Engineer: The target is a sensory transduction regulator from Bacteroidaceae: MNKAVPFWKKMFFKNNVNKIRQTIISYLKEEGIETELTDGVIIVIFDELHYGIHFDLENDYPKCNIVFGLKSEDYETLELYQKTFIADKVNTDGEHLSVVRAYKDSIEVDTSFFFNDKDMLLSLFYDYFCDIKNTVDEMYACLATKVEENEEMKKRRPIGFTANITTKKVEEENNMAACKE

The starting antibody Fv, with heavy (HC) and light (LC) chains each numbered sequentially, is: VH: DVQLQESGPSLVKPSQTLSLTCSVTGDSIDNHVWSWIRKFPGNRLEYMGYVFNHPLIYYNPSLKSRISITRDTSKNQYYLDLNSVTTEDTATYYCANAGKGYWGQGTLVTVSA VL: DIVLTQSPATLSVTPGNSVSLSCRASQSVDNEVHWYQQKSHESPRLLIKYASELHSGIPSRFRGRGRGTRFRLSINSVETEDFGMYFCQQTVEQPLTFGGGTKLEIK

Folding the sequences together gives this model.
């Protein structure tokens, strides 16, 4: 069934944005997941990683946005072509609703969905959060491979020397943690 | 015990860029949303914007073409750049997470020739 | 932008008396109002969050109430350390906005 949100309900969501935020916060609290609300952003702490949630109420339907960004130290040793390789590989190797974006100064992961009531919000939120969590895990696995390659390259570059230096191997991180708790 | 400290020049010439640093101790900047707030002569407060993880950044529309807020998690610092300043940008600048009660000391920046 | 109007602009009081400060929003902000105190040469100090929640370490003589468009900060038995500026802030909608302030001064 395809239902448009009535005009009065769209106005009601605008005037009740805190109610929408509290719906997500309460859901996560019941799942034992830590959150913080500041300045209209819900920070979700899961597996020691920080995700941001915010709502866009200016559309015909309310939109939930879920985002993740790498810390500076995770990517600052990477060249842009390595960042674009990571994004391309993760975006193409699986079926994701989330998108990895490479920039000169960042690597980011984001997803979003429209909703028209509380039940739809909660049902879709579960699926989209699991999706971004899994996408972030795949991105970190790819990142670890590129960091290992860079360390091996540094050890191979003696000028005027004949030695070849075997670099340490970066251990592949374990498989993705299940989002279905 | 979280502490915030602003640093940067106290005098900036019109048309230049105002650049400030906020150094955070006692917590990781990854854990919170961080903002810049300024207080004009006459006690008017203005929320300038916030930063969290990129791309979660907000800029007040009144400043959007001139403002940039960035962070460096390895230094536990975040930054304000305000371009093309005029004398109307003279204010005390605070780094903050005001809703958590975290405020820097504030730094007065005067814009004059 | 949501406009917050604080009244009165200045409030003179003798220590030991009680006062109430008003903050009115141009549209509903639910309970999303914070109150700050700022004394001369100091940074703002968070007093009340979400209209009525006393921030940690704030004396119980401070009390906030309100919902929708009308909010009040009450100080029961004002002490000499309470004189200074008081600001309300709405947090429901960007840009976040502050009231123009109320100066609490000794009578």
């Amino acid at each position: 069934m395809n239902k448009a949100v009535p005009f009065w309900k769209k106005m009601f969501f605008k005037n009740n944005v805190n109610k929408i935020r509290q719906t997500i916060i309460s859901y996560l609290k019941e799942e034992g997941i830590e959150t913080e609300l500041t300045d209209g952003v819900i920070i979700v702490i899961f597996d020691e990683l920080h995700y941001g949630i915010h709502f866009d109420l200016e559309n015909d339907y309310p939109k939930c946005n879920i985002v993740f960004g790498l810390k500076s130290e995770d990517y600052e040793t990477l060249e842009l072509y390595q960042k674009t390789f990571i994004a391309d590989k993760v975006n193409t190797d699986g079926e994701h609703l989330s998108v990895v974006r490479a920039y000169k100064d960042s690597i980011e992961v984001d997803t979003s969905f429209f909703f028209n009531d509380k039940d739809m919000l909660l049902s879709l939120f579960y699926d989209y959060f699991c999706d971004i969590k899994n996408t972030v895990d795949e991105m970190y696995a790819c990142l670890a491979t590129k960091v290992e390659e860079n360390e091996e390259m540094k050890k191979r570059r003696p000028i005027g020397f004949t030695a070849n230096i075997t670099t340490k191997k970066v251990e592949e991180e374990n498989n993705m943690a299940a989002c279905k708790e | 015990d979280v502490q915030l400290q602003e640093s940067g020049p106290s005098l900036v010439k019109p048309s230049q860029t105002l650049s400030l640093t906020c150094s955070v101790t006692g917590d990781s900047i990854d854990n919170h949303v961080w903002s810049w707030i300024r207080k004009f002569p006459g006690n008017r407060l203005e929320y300038m914007g916030y930063v969290f993880n990129h791309p979660l950044i907000y800029y007040n529309p009144s400043l959007k073409s001139r403002i940039s807020i960035t962070r460096d998690t390895s230094k536990n610092q975040y930054y304000l750049d305000l371009n093309s300043v005029t004398t109307e940008d003279t204010a005390t600048y605070y780094c903050a997470n005001a809703g958590k009660g975290y405020w820097g000391q504030g730094t007065l920046v005067t814009v004059s020739a | 932008d949501i406009v917050l109007t604080q009244s009165p602009a200045t409030l003179s009081v003798t220590p030991g008396n009680s006062v109430s400060l008003s903050c009115r929003a141009s549209q509903s902000v639910d309970n999303e109002v914070h109150w700050y105190q700022q004394k001369s040469h100091e940074s703002p100090r968070l007093l009340i969050k979400y209209a009525s929640e006393l921030h940690s370490g704030i004396p119980s003589r401070f009390r906030g109430r309100g919902r929708g468009t009308r909010f009040r900060l009450s100080i029961n038995s004002v002490e000499t350390e309470d004189f200074g500026m008081y600001f309300c802030q709405q947090t429901v909608e960007q840009p976040l906005t502050f009231g123009g302030g109320t100066k609490l001064e000794i009578k």

Analyst: Every effect described here rests on a model's assessment of the interface, so structures and outcomes alike are computed, not measured.

Engineer: What does HC L56A do?

Analyst: It ranks level with the start, which remains the incumbent. In CDR-H2, leucine rests against target Gly52, His54 and Val67, whereas alanine reaches only His54. The pose shifts, and new backbone hydrogen bonds from CDR-H1 may offset the lost packing.

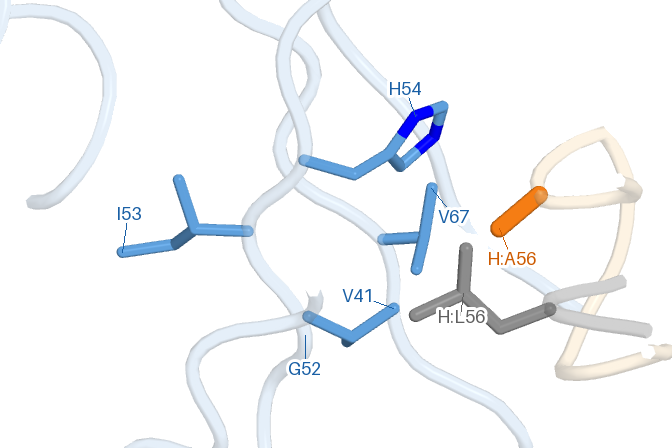
HC L56A near target Gly52, His54 and Val67, with the old side chain gray, the new orange and target residues blue. Each close-up shows one of several predicted models, with close polar atoms joined by dashes; the text follows the consensus of the predictions, so the two can differ.

Engineer: How about HC H32K/S35E/L56Q?

Analyst: The ranking hardly moves. Lys32 loses histidine's hydrogen bond to target Glu36, and Glu35 puts negative charge beside target Asp39. Gln56 keeps leucine's packing and adds hydrogen bonds to target Gly52 and Asn65. Gains and losses may cancel in the shifted pose.

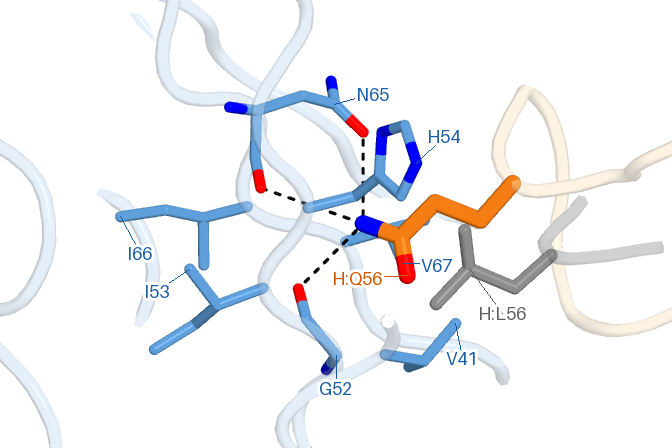
HC L56Q with target Gly52, His54, Asn65 and Val67.

Engineer: And HC A98G, in CDR-H3?

Analyst: This candidate ranks higher and becomes the incumbent. Alanine has no steady contact, and glycine only grazes target Thr38. Removing the methyl group may let the antibody settle differently: the pose shifts, and HC Arg71 gains a salt bridge with target Glu108, while HC His32 loses its bond to target Glu36.

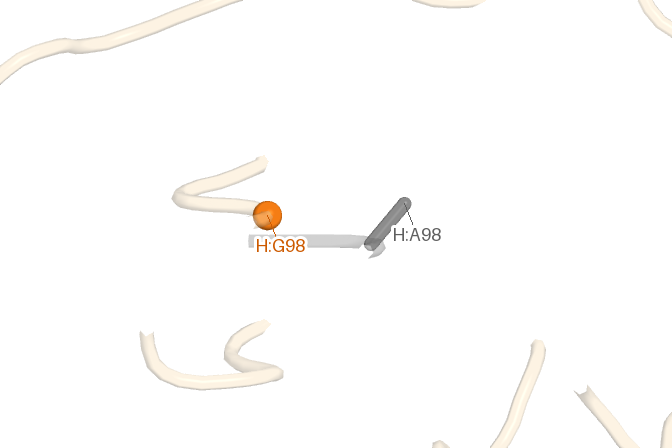
HC A98G, with no target residue close enough to draw.

Engineer: What happens with LC L96Q, in CDR-L3?

Analyst: It is predicted to weaken binding, so Leu96 stays. Both side chains lie against target Asp39, and glutamine adds a hydrogen bond. That bond may not repay the cost of stripping water from a polar amide.

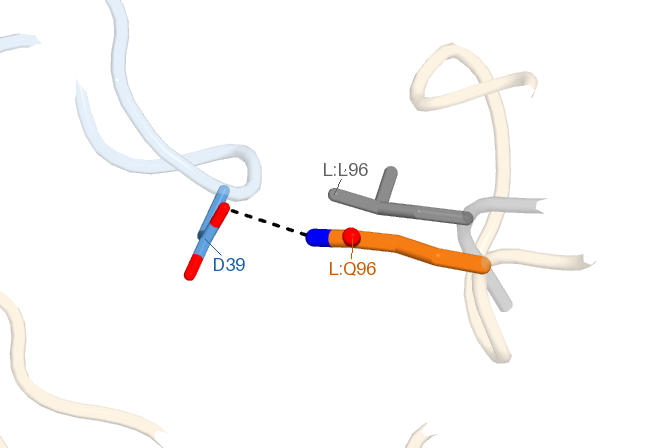
LC L96Q with target Asp39.

Engineer: What about HC K100R, in CDR-H3?

Analyst: It ties with the incumbent. Lysine forms a salt bridge with target Glu36, which arginine only brushes despite its matching charge. The HC Arg71 bridge also goes, so neither pairing seems essential.

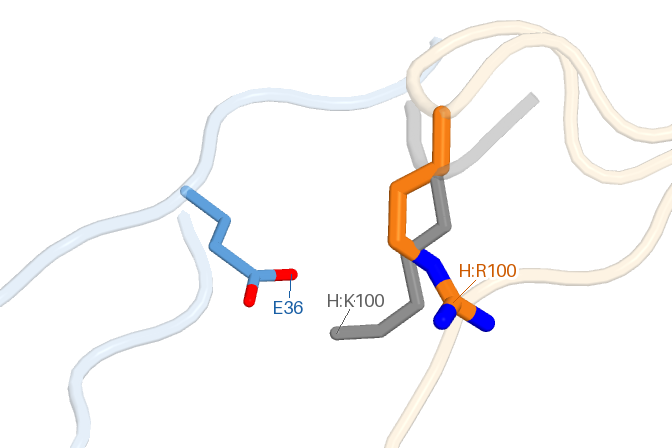
HC K100R with target Glu36.

Engineer: And LC Y50I, in CDR-L2?

Analyst: Predicted binding is about the same. Tyrosine only skims target Leu37 and isoleucine makes no lasting contact, so there is probably little to lose.

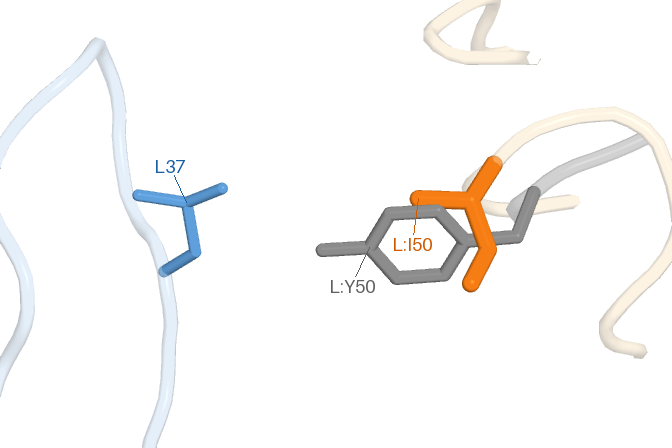
LC Y50I with target Leu37.

Engineer: How does LC V92T fare?

Analyst: It ranks neither better nor worse. Threonine gives up valine's packing on target Asn18, but this CDR-L3 position keeps its hydrogen bond to target Arg21, which comes from the backbone.

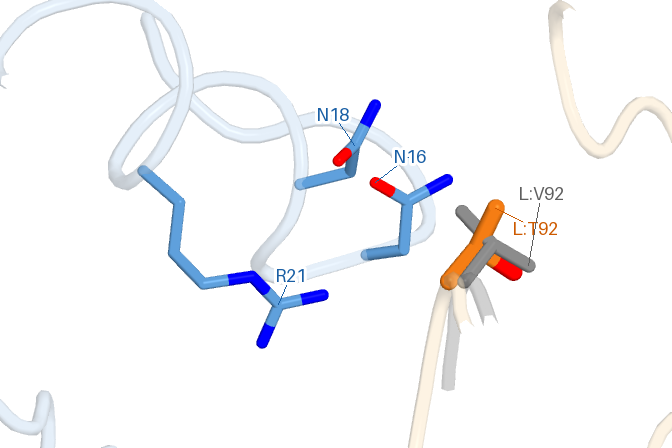
LC V92T with target Asn16, Asn18 and Arg21.

Engineer: What of LC S52D?

Analyst: The model finds it about as likely to bind. Neither residue engages the target from this spot in CDR-L2, leaving the added charge without a partner there.

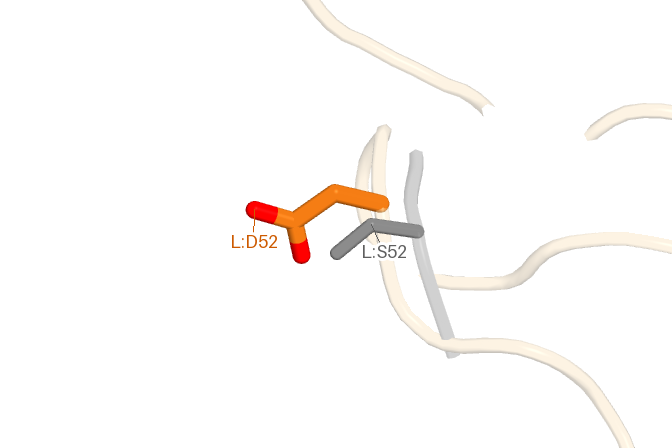
LC S52D, with no target residue near enough to show.

Engineer: Suppose we combine HC F52G/P55L and LC E93Y?

Analyst: The combination ranks better and takes over as incumbent. In CDR-H2, Gly52 forfeits phenylalanine's packing on target Ile43, Gly52 and Val67. However, where proline scarcely meets target Val67, HC Leu55 packs against it, Arg101 and Asp110. Its backbone also hydrogen-bonds to target Glu108, plausibly using the amide hydrogen that proline lacks.

Next door, HC His54 gains bonds to target Asp105 and Ser106. LC Tyr93 reaches target Val17, where glutamate has no steady contact. This candidate alone cannot apportion the credit.

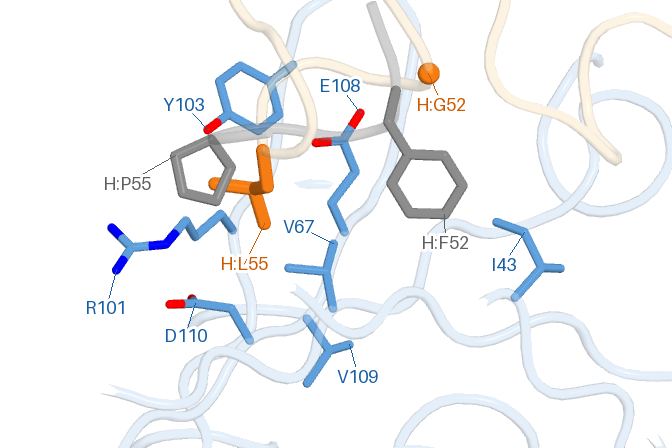
HC F52G/P55L with target Ile43, Val67, Arg101, Glu108 and Asp110.

Engineer: What does HC N53S change?

Analyst: The rank holds steady. Asparagine leans on target Glu108 and serine hydrogen-bonds to it, apparently an even trade between small polar side chains.

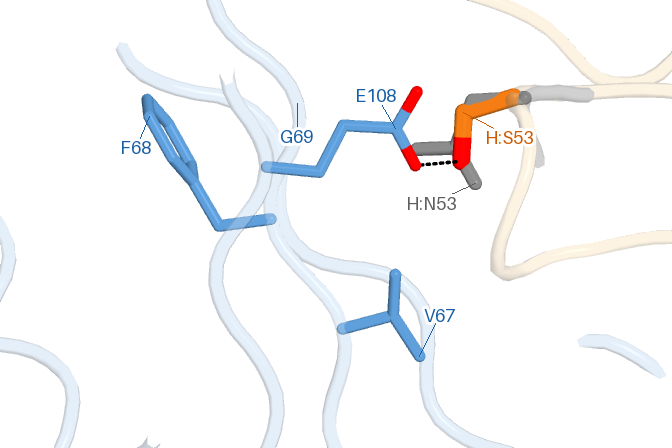
HC N53S with target Val67, Gly69 and Glu108.

Engineer: And HC N31Y with LC E32K/Y50K?

Analyst: Together they rank alongside the incumbent. HC Tyr31 lies against target His50, as asparagine does. LC Lys32 still touches target Asn18, but the charge reversal removes the salt bridge to Arg21, and LC Lys50 loses tyrosine's contact with target Leu37. Added CDR-H1 packing on target Thr38 and Ile43 may compensate.

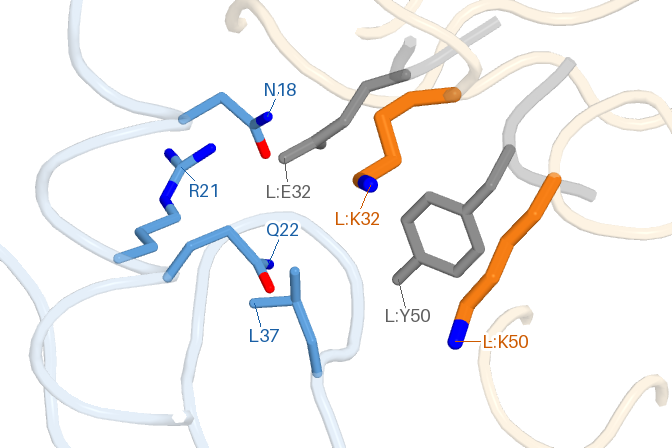
LC E32K/Y50K with target Asn18, Arg21, Gln22 and Leu37.

Engineer: What about HC G52F, putting phenylalanine back?

Analyst: The swap is predicted to strengthen binding and is carried forward. The ring covers target Gly52 and Val67, a nonpolar patch that the binder's glycine leaves untouched. HC Val33 also regains target Thr38. This suggests the earlier gain comes from HC P55L, LC E93Y or both, in spite of F52G.

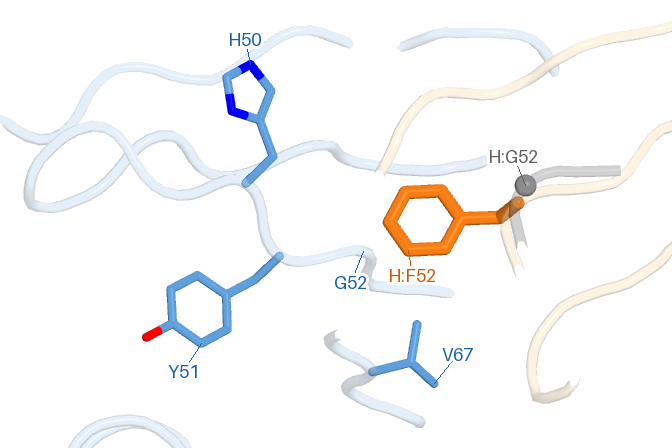
HC G52F with target His50, Tyr51, Gly52 and Val67.

Engineer: How does HC H32T compare?

Analyst: It ranks much the same. In this pose, the CDR-H1 histidine only grazes target Ile43 and His50, and threonine just brushes Ile43, so little seems to depend on it.

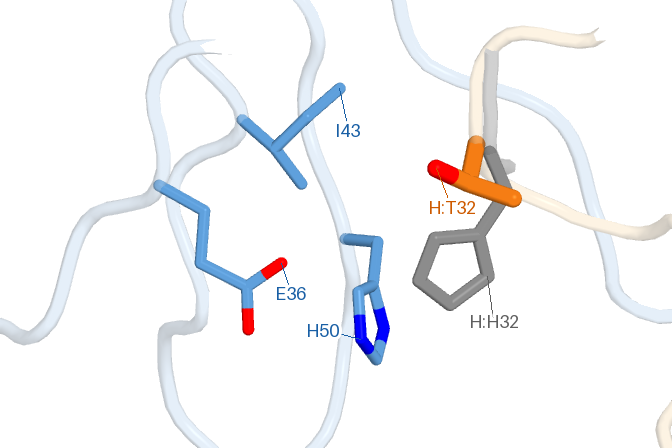
HC H32T with target Glu36, Ile43 and His50.

Engineer: And HC S35H?

Analyst: It is far less likely to bind, by the model, so Ser35 stays. Serine lightly touches target Asp39 and histidine hydrogen-bonds to it, so the contacts don't explain the drop. A rigid ring may fit poorly at this end of CDR-H1, since the earlier candidate carrying flexible glutamate here holds its rank.

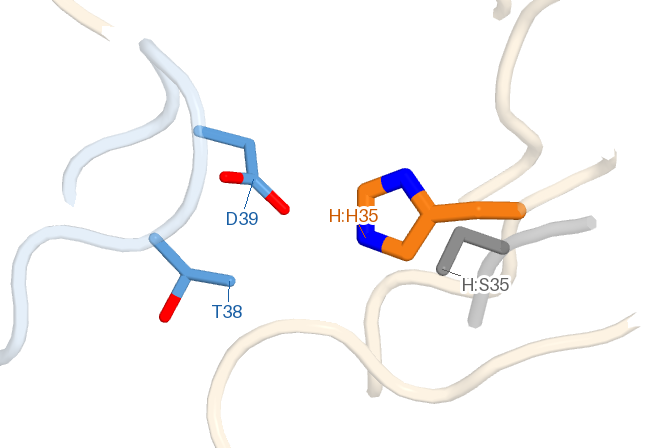
HC S35H with target Thr38 and Asp39.

Engineer: What comes of HC D30N/L55T with LC E32Q?

Analyst: No real change in rank. HC Asn30 trades aspartate's hydrogen bonds to target Ser72 for bonding to the Gly69 backbone. HC Thr55 loses leucine's packing on target Arg101 and Val109, but keeps the backbone bond to Glu108 and adds a side-chain bond. LC Gln32 sits closer against target Asn18 than glutamate does. These exchanges may balance out.

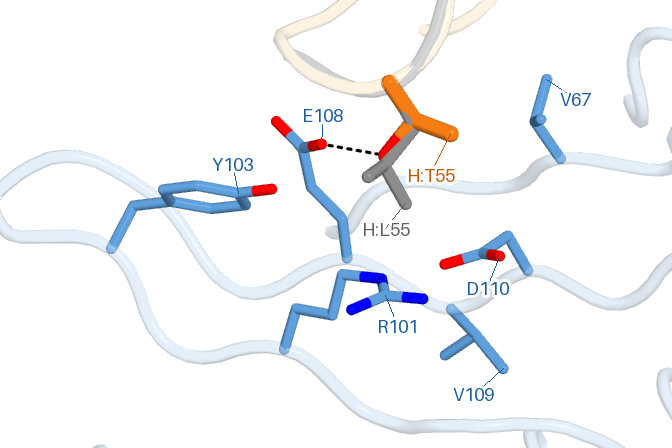
HC L55T with target Val67, Arg101, Glu108, Val109 and Asp110.

Engineer: And LC T91N, in CDR-L3?

Analyst: It draws level, leaving the incumbent in place. Threonine skims target Arg21, and asparagine skims both that and Asp39, probably too lightly to matter.

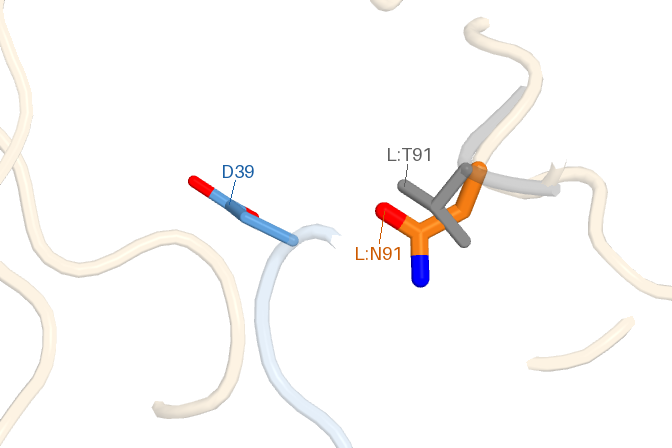
LC T91N with target Asp39.

Engineer: Which design comes out best overall?

Analyst: The one carrying HC P55L/A98G and LC E93Y, with HC Phe52 restored. It ranks far higher than the start, with a confidently predicted interface: VH: DVQLQESGPSLVKPSQTLSLTCSVTGDSIDNHVWSWIRKFPGNRLEYMGYVFNHLLIYYNPSLKSRISITRDTSKNQYYLDLNSVTTEDTATYYCANGGKGYWGQGTLVTVSA VL: DIVLTQSPATLSVTPGNSVSLSCRASQSVDNEVHWYQQKSHESPRLLIKYASELHSGIPSRFRGRGRGTRFRLSINSVETEDFGMYFCQQTVYQPLTFGGGTKLEIK

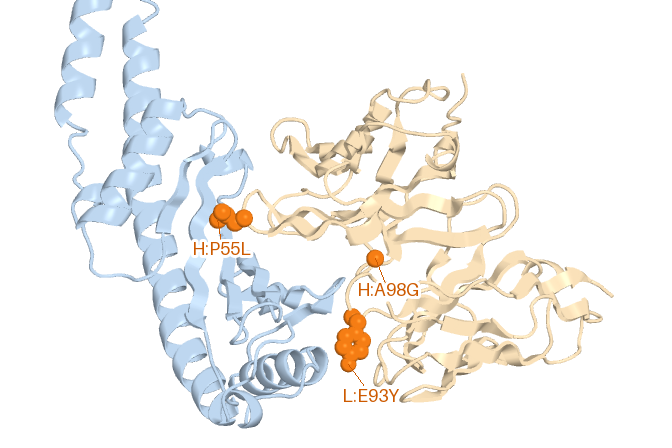
The final complex, with the target pale blue, the binder pale orange and side chains that differ from the start as orange spheres.

Engineer: What does this target want from a binder?

Analyst: The predictions favor a CDR-H2 that covers the strands around target Val67 and Glu108. That means an aromatic ring at HC 52, histidine's hydrogen bonds at HC 54, and a residue at HC 55 whose backbone can bond to Glu108, such as leucine. They also favor glycine at HC 98. Tyrosine at LC 93 adds packing on target Val17, though its own contribution is never isolated.

Around target Asp39, which HC Tyr47 and LC Gln94 already hydrogen-bond, the predictions favor keeping small Ser35 on HC and nonpolar Leu96 on LC. Avoid histidine at HC 35 and glutamine at LC 96, which both rank lower despite adding a hydrogen bond, and avoid stripping the ring from HC 52.